# A two-helix minibinder against bacterial PyrR

The starting design is a 65-residue minibinder made of two helices joined by a short loop. It has no reliably predicted position on its target, the bacterial bifunctional protein PyrR. All structures and binding outcomes here are computed predictions, not measurements.

Target sequence: MKQSILLDGPKFQITLKRLSQQLIENHGDFSNAVIIGIQPRGTYLAERLVQEIKEMTGVQVPLGILDITFYRDDFRMKGASPLAANSTVIDFIIEGKNVILVDDVLWTGRTIRSAMDAIQAFGRANRIELMVLVDRRFSRQIPIQPDYIGIQVDSIDSQKVIVSWKEVDDNDSIVLITEKK

Starting design: MSERERRRARKRRTIRLAKEAARRLQREYAEAVRRGVVSFEEGRQAIQQLQRIIAKLNRLEELLQ

Predicted structure:
């Protein structure tokens, strides 16, 4: 097993600040915008973005947390366990809003499709934008493209991308892991 | 002050703060390049992108005057 650090420490932090500035460029005072993080790990990026925007502008962007368990296309209808589901927390109206959907790694795109289906249950968004910290570029199984990207990674199926968040891990980092043959 | 004037004032303040944050971030990238944390090319591209953001924010601020 070989590891390559793609981002850590200061570079991880300035990348988050850059992503926040890109959102400010497109949304201004966020008067009609909300940020929704996909559980479980997209929530850490979403929380960081909301905090960074507040520090930079004083604007408090509404933050939602989205569970997609029941919208996954590999979800077993028979025998599905409620204990596998996480909580969705969306305390605002989605109808007519610009939704900034957030996840840590974009790989096949299936998680994002499921999230779009789950959001539909809350109302018809004016638009949905996608932000990811890591775009695993050549692995898509459906036509999904992010609007905001922390880093792009060209990887093969035998490799894994691991994002660490100090909230639940030891540090902030992005590591590419190559498994032995 | 009317509701519309209050909204305009909030937008102007938000834009001003965002510009200052973008300039701080440009300085952080420059320092990161000097310290070898970020490559020269990565730093150049990020600073250039931030300059385009600042230019857009300047135009938006002019429209709110």
């Amino acid at each position: 097993m070989k590891q390559s650090i793609l981002l850590d420490g200061p570079k991880f932090q300035i990348t988050l600040k850059r992503l926040s500035q890109q959102l400010i460029e497109n949304h201004g005072d966020f008067s009609n915008a909300v940020i929704i993080g996909i559980q479980p790990r997209g929530t850490y990026l979403a929380e960081r973005l909301v905090q960074e925007i507040k520090e930079m502008t004083g604007v408090q962007v509404p933050l939602g947390i989205l569970d997609i368990t029941f919208y996954r296309d590999d979800f077993r209808m028979k025998g599905a366990s409620p204990l596998a589901a996480n909580s969705t927390v969306i305390d605002f109206i989605i109808e007519g809003k610009n939704v900034i959907l957030v996840d840590d790694v974009l790989w096949t795109g299936r998680t994002i499709r499921s999230a779009m289906d789950a959001i539909q249950a809350f109302g018809r968004a004016n638009r949905i934008e996608l932000m990811v910290l890591v775009d695993r570029r050549f692995s898509r199984q459906i036509p999904i493209q992010p609007d905001y990207i922390g880093i792009q990674v060209d990887s093969i199926d035998s490799q894994k991308v691991i994002v660490s968040w100090k909230e639940v891990d030891d540090n902030d980092s992005i590591v590419l892991i190559t498994e032995k043959k | 002050m009317s509701e519309r004037e209050r909204r305009r004032a909030r937008k102007r303040r938000t834009i001003r703060l965002a510009k200052e944050a973008a300039r701080r971030l440009q300085r952080e990238y420059a320092e990161a390049v000097r310290r070898g944390v970020v490559s020269f090319e990565e730093g150049r591209q990020a600073i250039q992108q931030l300059q385009r953001i600042i230019a857009k924010l300047n135009r938006l601020e002019e429209l709110l005057q």

## The binder's helices and connecting loop

The first variant changes leucine 17 to valine in helix 1, valine 38 to glutamate in the loop, and isoleucine 53 to valine in helix 2. None of the old residues has a dependable target contact. If the binder is changed this way, it is predicted to bind about as strongly as before. Its placement is still uncertain, and the starting design remains the running best.

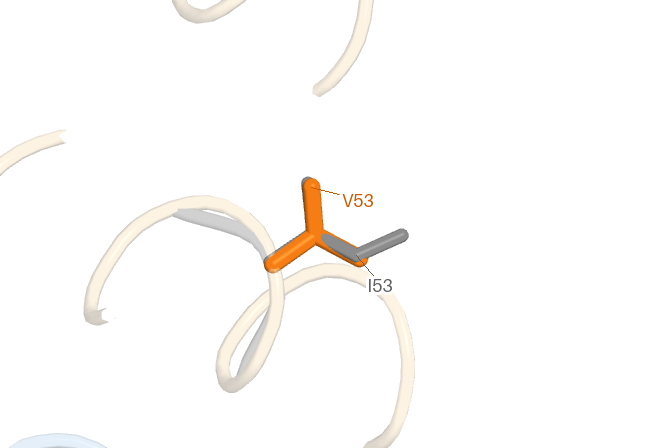
Isoleucine 53 to valine, with the old side chain gray and the new one orange; target residues, blue in close-ups, are too distant to appear. The close-ups each come from a single predicted structure, whose polar contacts are dashed; the text counts only contacts that most of the models share.

The next variant changes leucine 17 to arginine in helix 1 and lysine 56 to histidine in helix 2, again with no established contacts to lose. The result: predicted binding improves, and this becomes the running best. The binder now takes a definite position, with Arg17 lying against target Thr57 and hydrogen bonding to its backbone, and His56 resting on target Glu25 and hydrogen bonding to it. A polar anchor on each helix may be what settles it, though the two contributions cannot be separated.

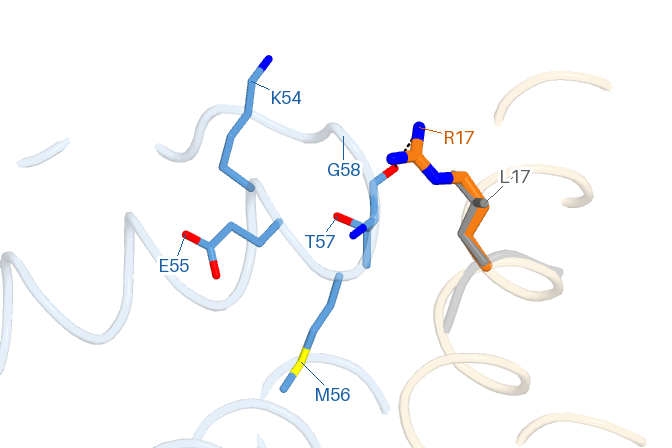
Leucine 17 to arginine, beside the target stretch from Lys54 to Gly58.

## Around target Gln21, Met56 and Thr57

Alanine 21 to serine in helix 1 comes with valine 37 to glutamate in the loop and isoleucine 53 to leucine in helix 2. Ala21 sits against target Met56, Val37 against target Lys11, and Ile53 against target Gln21 and Glu25. Carrying these changes, the binder is expected to attach far less firmly. It loses its defined position, perhaps because two nonpolar contact residues turn polar while a third changes shape.

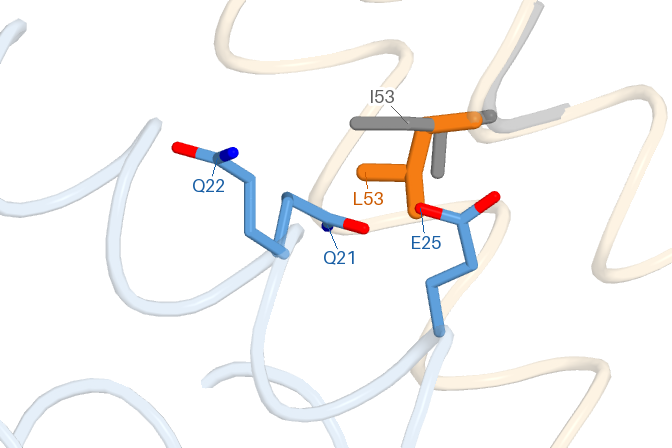
Isoleucine 53 to leucine, overlaid beside target Gln21, Gln22 and Glu25.

Threonine 14 to valine in helix 1 is paired with glutamine 45 to glutamate in helix 2. Thr14 lies against target Asp29, Thr57 and Val59, while Gln45 has no lasting contact. In this mutant, predicted binding is roughly preserved, and the running best stands. The binder sits differently, with neither new residue steadily engaged, so the variant says little about valine in the spot threonine occupied.

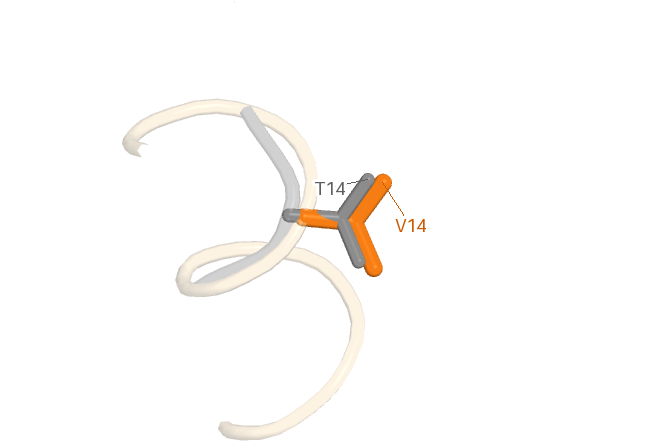
Threonine 14 to valine, with no target residue near enough to draw.

Three changes fall along helix 2: glutamine 49 to threonine, isoleucine 53 to histidine and leucine 57 to valine. Ile53 rests on target Gln21 and Glu25, flanked by Gln49, which grazes target Arg18 and Gln22, and Leu57, which grazes target Ile24 and Glu25. With these in place, modelled binding is far weaker than for the running best. No reliable placement remains. Losing Ile53 is a plausible cause, since it has the fullest contact of the three, but it is not changed alone.

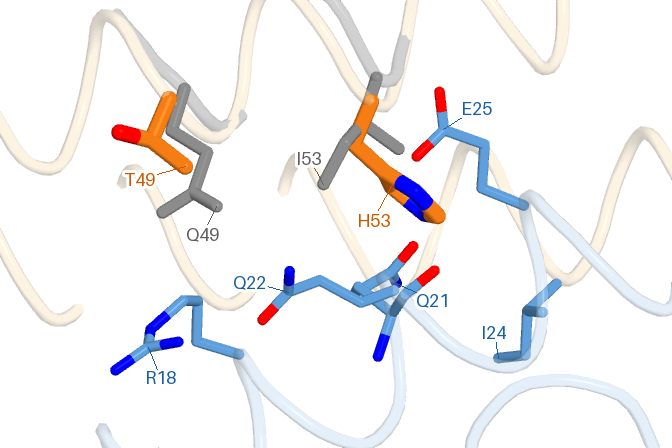
Isoleucine 53 to histidine and glutamine 49 to threonine, overlaid near target Arg18, Gln21, Gln22 and Glu25.

## Helix 1, from target Ile14 to Asp29

In helix 1, alanine 22 to histidine accompanies tyrosine 29 to tryptophan. Ala22 just reaches target Gln21, and Tyr29 leans on target Ile14. If the binder takes both changes, it is predicted to bind much less strongly. Its position becomes uncertain. Both side chains grow, so crowding against the target helix is a reasonable guess.

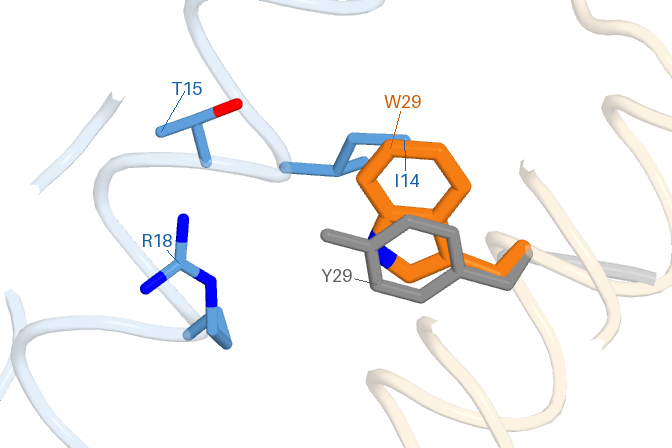
Tyrosine 29 to tryptophan, overlaid near target Ile14, Thr15 and Arg18.

Another helix 1 variant changes lysine 11 to asparagine, threonine 14 to serine and alanine 21 to arginine. Lys11 meets target Asp29, Thr14 meets target Asp29, Thr57 and Val59, and Ala21 meets target Met56. The outcome: computed binding deteriorates sharply versus the running best. The binder has no dependable seat. The first two changes remove a positive charge and a methyl group near target Asp29, and the third puts a long charged chain where a methyl group sat; any of these could contribute.

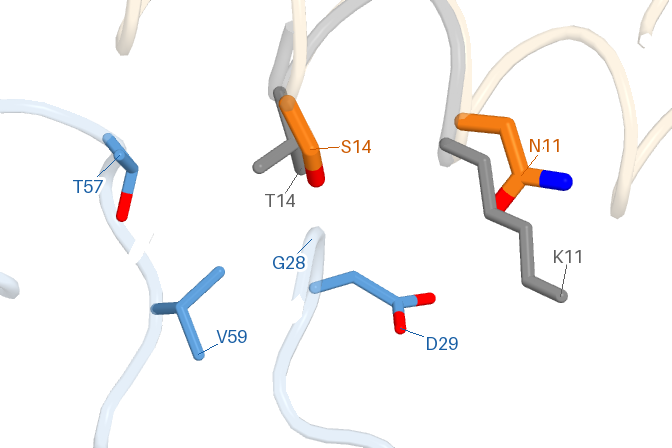
Threonine 14 to serine and lysine 11 to asparagine, overlaid near target Gly28, Asp29, Thr57 and Val59.

## The polar contacts at target Lys11 and Thr57

Helix 2 next takes glutamate 42 to arginine, glutamine 49 to isoleucine and leucine 60 to glutamate. Glu42 forms a salt bridge with target Lys11, Gln49 brushes target Arg18 and Gln22, and Leu60 brushes target Glu25. Carrying all three, the binder is predicted to attach far less firmly. No clear arrangement emerges. Repulsion may be responsible, since in the earlier position Arg42 would face target Lys11 and Glu60 would approach target Glu25.

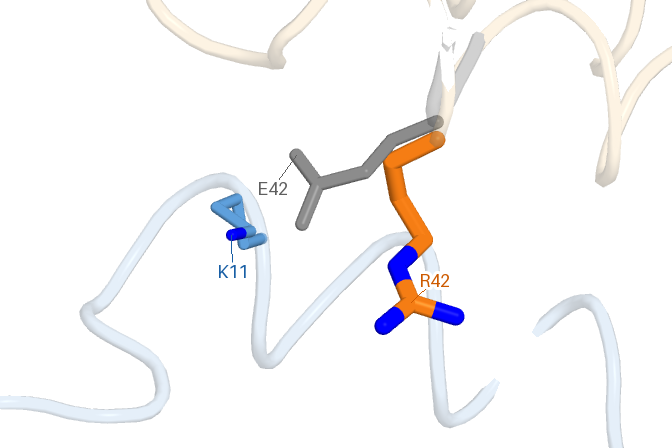
Glutamate 42 to arginine, overlaid beside target Lys11.

Arginine 17 to tyrosine and glutamate 42 to histidine replace the residues that bond to the backbone of target Thr57 and to the charge of target Lys11. The mutant's predicted binding is about preserved, and it is not carried forward. It adopts another position, where neither Tyr17 nor His42 holds a steady contact. The tie therefore does not show that the old bonds are dispensable in the earlier arrangement.

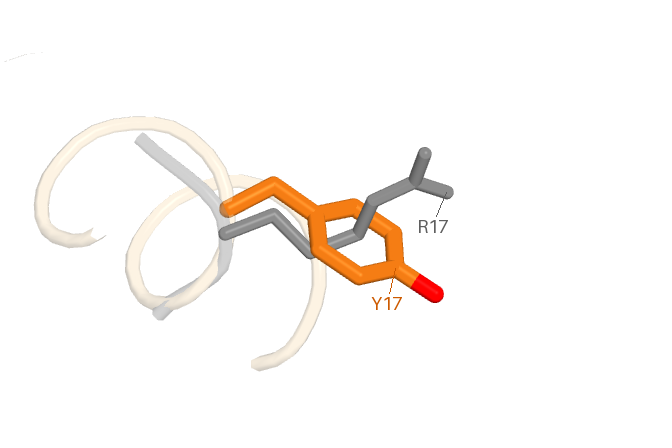
Arginine 17 to tyrosine, with no target residue in drawing range.

Arginine 17 to leucine restores the starting residue, alongside glutamate 20 to serine in helix 1 and valine 37 to glutamate in the loop. Arg17 holds target Thr57, Val37 touches target Lys11, and Glu20 has no regular partner. With these changes in place, expected binding is about the same as for the running best, which stays. The binder again shifts, and none of the new residues keeps a contact. Arg17 is apparently not the only route to this level of predicted binding, and Glu37 is tolerated in at least this setting.

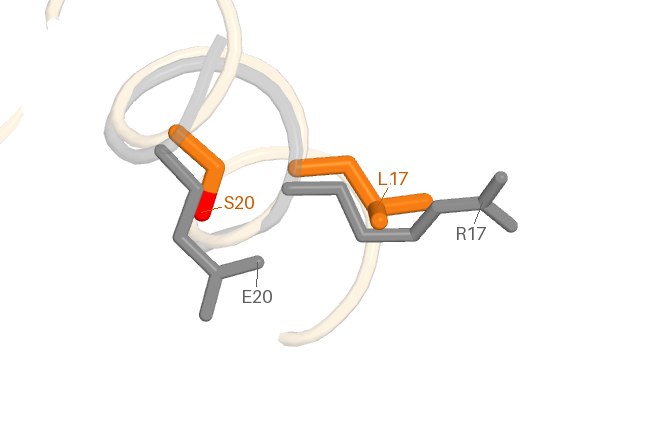
Arginine 17 to leucine and glutamate 20 to serine, with no target residue close enough to show.

## Along the target helix from Ile14 to Glu25

Glutamine 49 to arginine and leucine 50 to valine alter neighbours in helix 2. Gln49 skims target Arg18 and Gln22, and Leu50 presses on target Gln21. If both are changed, the binder is predicted to bind far less strongly. It no longer settles reliably. Arg49 may be repelled by target Arg18, and the shorter valine may fall short of target Gln21.

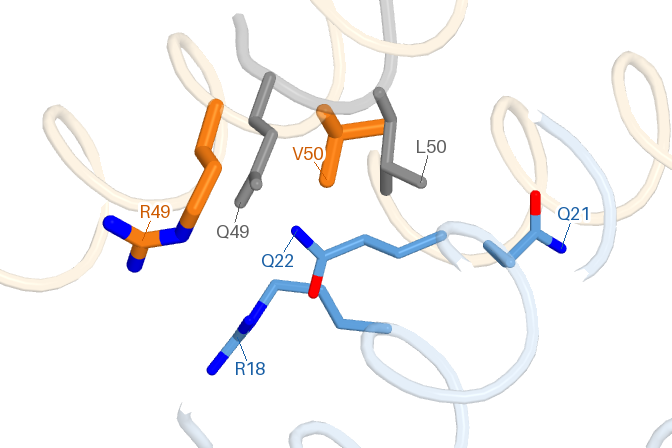
Glutamine 49 to arginine and leucine 50 to valine, with target Arg18, Gln21 and Gln22.

Tyrosine 29 to phenylalanine and alanine 32 to tyrosine in helix 1 join glutamine 49 to threonine in helix 2. Tyr29 rests on target Ile14, which Ala32 only grazes, and Gln49 lightly meets target Arg18 and Gln22. The result: modelled binding holds about steady, leaving the running best unchanged. The binder lies differently, without lasting contacts from these positions, so the contacts do not explain the tie.

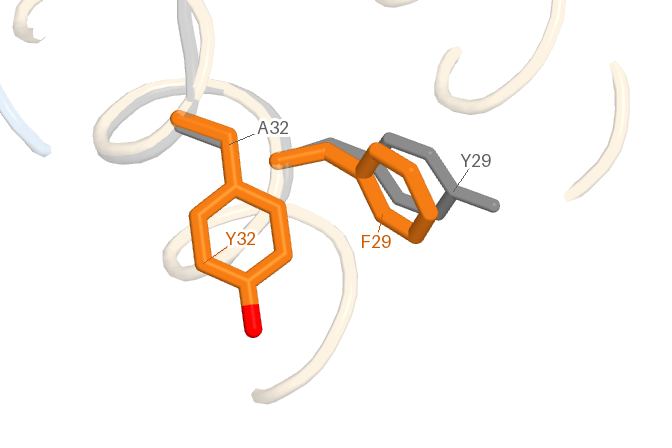
Tyrosine 29 to phenylalanine and alanine 32 to tyrosine, with no target residue near enough to appear.

The next variant combines alanine 18 to leucine and tyrosine 29 to tryptophan in helix 1 with leucine 57 to tyrosine in helix 2. The backbone of Ala18 hydrogen bonds to target Gln21, Tyr29 lies on target Ile14, and Leu57 skims target Ile24 and Glu25. Carrying these, the binder is expected to attach much less firmly. Its placement is unresolved, possibly because three larger side chains hold the helices off the target. Trp29 has now appeared in two large losses, though never alone.

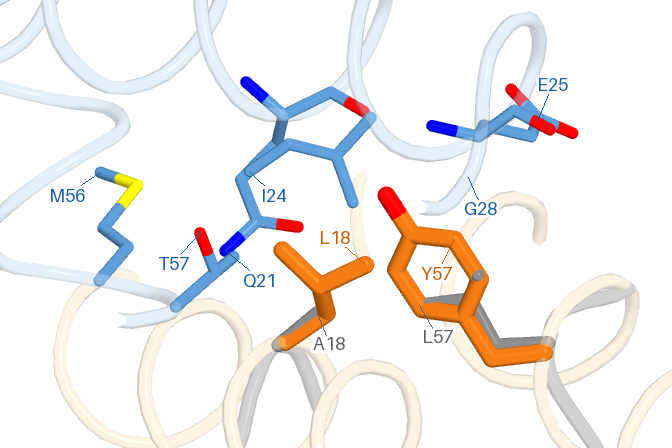
Alanine 18 to leucine and leucine 57 to tyrosine, overlaid near target Gln21, Ile24, Glu25 and Met56.

## The target's Asp29 loop and adjoining helices

Threonine 14 to valine returns, now with glutamine 51 to glutamate in helix 2. Thr14 sits among target Asp29, Thr57 and Val59, and Gln51 has no steady partner. In this mutant, predicted binding is greatly enhanced, and it becomes the running best. Val14 keeps the same target neighbours, while Glu51 makes no lasting contact.

Valine swaps threonine's hydroxyl for a methyl group, which may suit target Val59 and the methyl of target Thr57. Yet the same change, paired with Glu45, gives only a tie and a different placement. Its effect may depend on context, or Glu51 may help indirectly by offsetting some of the binder's positive charge.

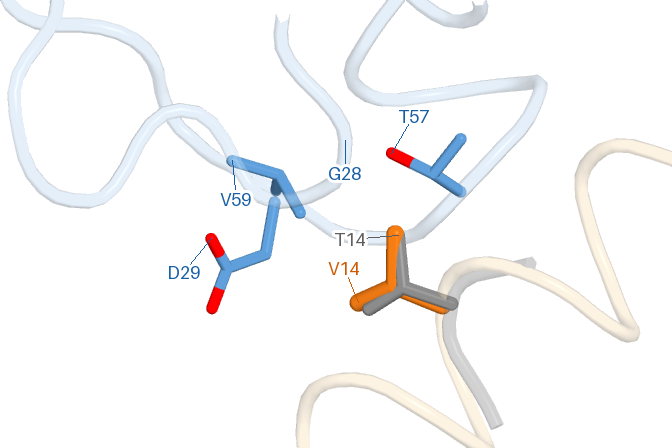
Threonine 14 to valine, with target Gly28, Asp29, Thr57 and Val59.

Alanine 18 to glycine in helix 1 comes with glutamine 49 to glutamate and leucine 63 to alanine in helix 2. Ala18 bonds through its backbone to target Gln21, Gln49 brushes target Arg18 and Gln22, and Leu63 has no regular contact. With these in place, computed binding is stronger than for the running best, and all three are kept. Gly18 retains the backbone bond, Glu49 gains a hydrogen bond to target Gln22, and Ala63 remains unengaged. The new bond, with a negative charge near target Arg18, could explain the gain, as could a closer approach at glycine.

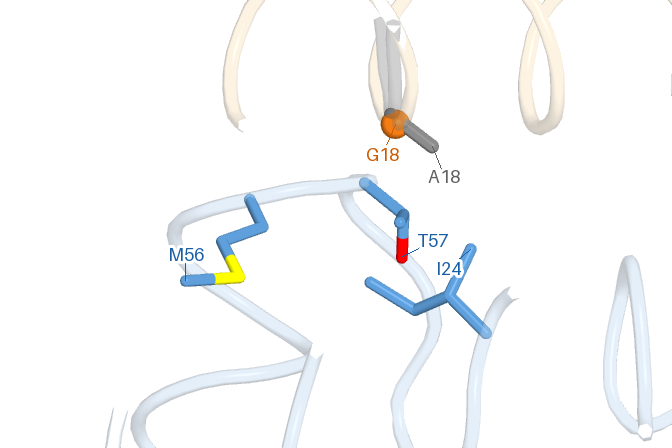
Alanine 18 to glycine, with target Ile24, Met56 and Thr57.

Arginine 10 to tyrosine and isoleucine 15 to leucine in helix 1 accompany glutamate 61 to isoleucine in helix 2. None of the old residues steadily touches the target. If the binder is changed in these ways, it is predicted to bind more strongly, making this the running best. Leu15 now rests on target Gly28, Tyr10 grazes target Asp29 and Val59, and Ile61 has no steady contact. The interface may benefit from spreading over the target loop, where glycine leaves the backbone open to a nonpolar side chain.

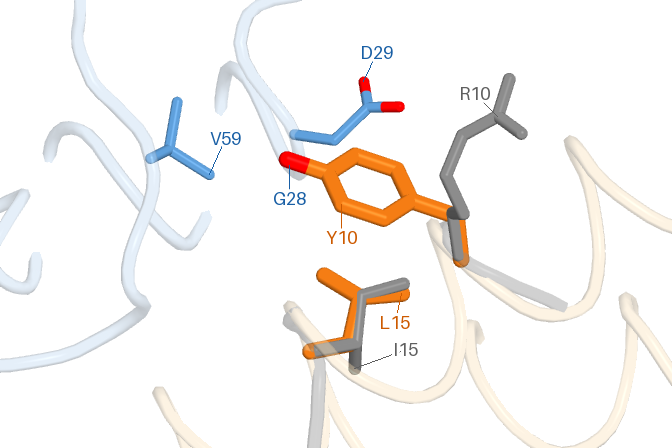
Arginine 10 to tyrosine and isoleucine 15 to leucine, with target Gly28, Asp29 and Val59.

Alanine 21 to isoleucine and glutamate 28 to lysine in helix 1 are combined with leucine 50 to arginine in helix 2. Ala21 touches target Met56, Glu28 lies along target Lys17 in a salt bridge, and Leu50 meets target Gln21. The outcome: predicted binding deteriorates greatly, and the running best stands. No trustworthy placement survives. Lys28 would face a like charge, Ile21 may crowd target Met56, and Arg50 brings charge to a packing position, so there are several possible causes.

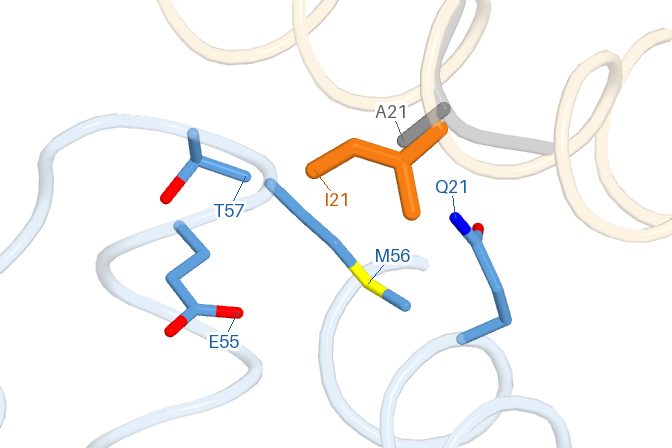
Alanine 21 to isoleucine, overlaid near target Gln21, Glu55, Met56 and Thr57.

## The whole interface

The best design overall is the variant that adds Tyr10, Leu15 and Ile61, carrying forward Arg17, His56, Val14, Glu51, Gly18, Glu49 and Ala63. It is predicted to bind far better than the starting design, with a confidently modelled interface.

Final design: MSERERRRAYKRRVLRRGKEAARRLQREYAEAVRRGVVSFEEGRQAIQELERIIAHLNRLIEALQ

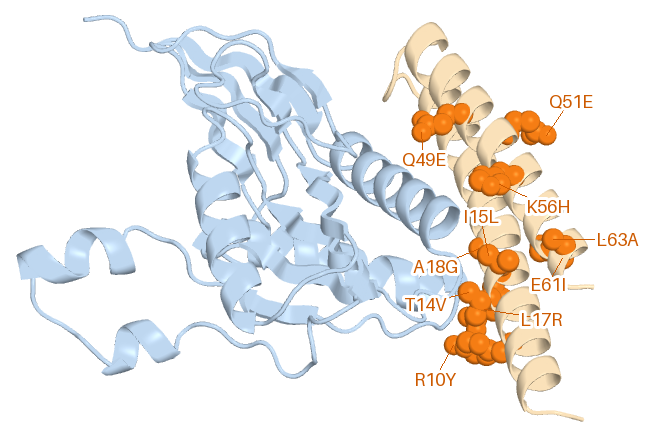
The whole final complex, with the target pale blue, the binder pale orange and side chains that differ from the start as orange spheres.

The predictions favor a binder that covers the target helix from Pro10 to Glu25 and reaches target Gly28, Asp29, Met56, Thr57 and Val59. On helix 1, they favor Lys11 by target Asp29, aliphatic residues at 14 and 15 against the target's loops, and Arg17 bonded to the backbone of target Thr57. Small residues at binder positions 18, 21 and 22 suit the close approach to target Gln21 and Met56. Farther along, Leu25 lies across target Ile14, Lys17 and Arg18, Glu28 pairs with target Lys17, and Tyr29 covers target Ile14 and hydrogen bonds to its backbone.

In the binder's loop and helix 2, the favored pattern is Val37, Val38 and acidic Glu42 around target Lys11, Glu49 bonded to target Gln22, nonpolar Leu50 and Ile53 over target Gln21, and His56 bonded to target Glu25.

The predictions disfavor variants with bulk at binder positions 18, 21 or 22, tryptophan at 29, replacements of Ala21, Leu50 or Ile53, or positive charge at 28, 42 or 49, opposite the target's lysines and arginine. Because every variant combines changes, these preferences are inferences from groups of changes, and they apply to this placement of the binder.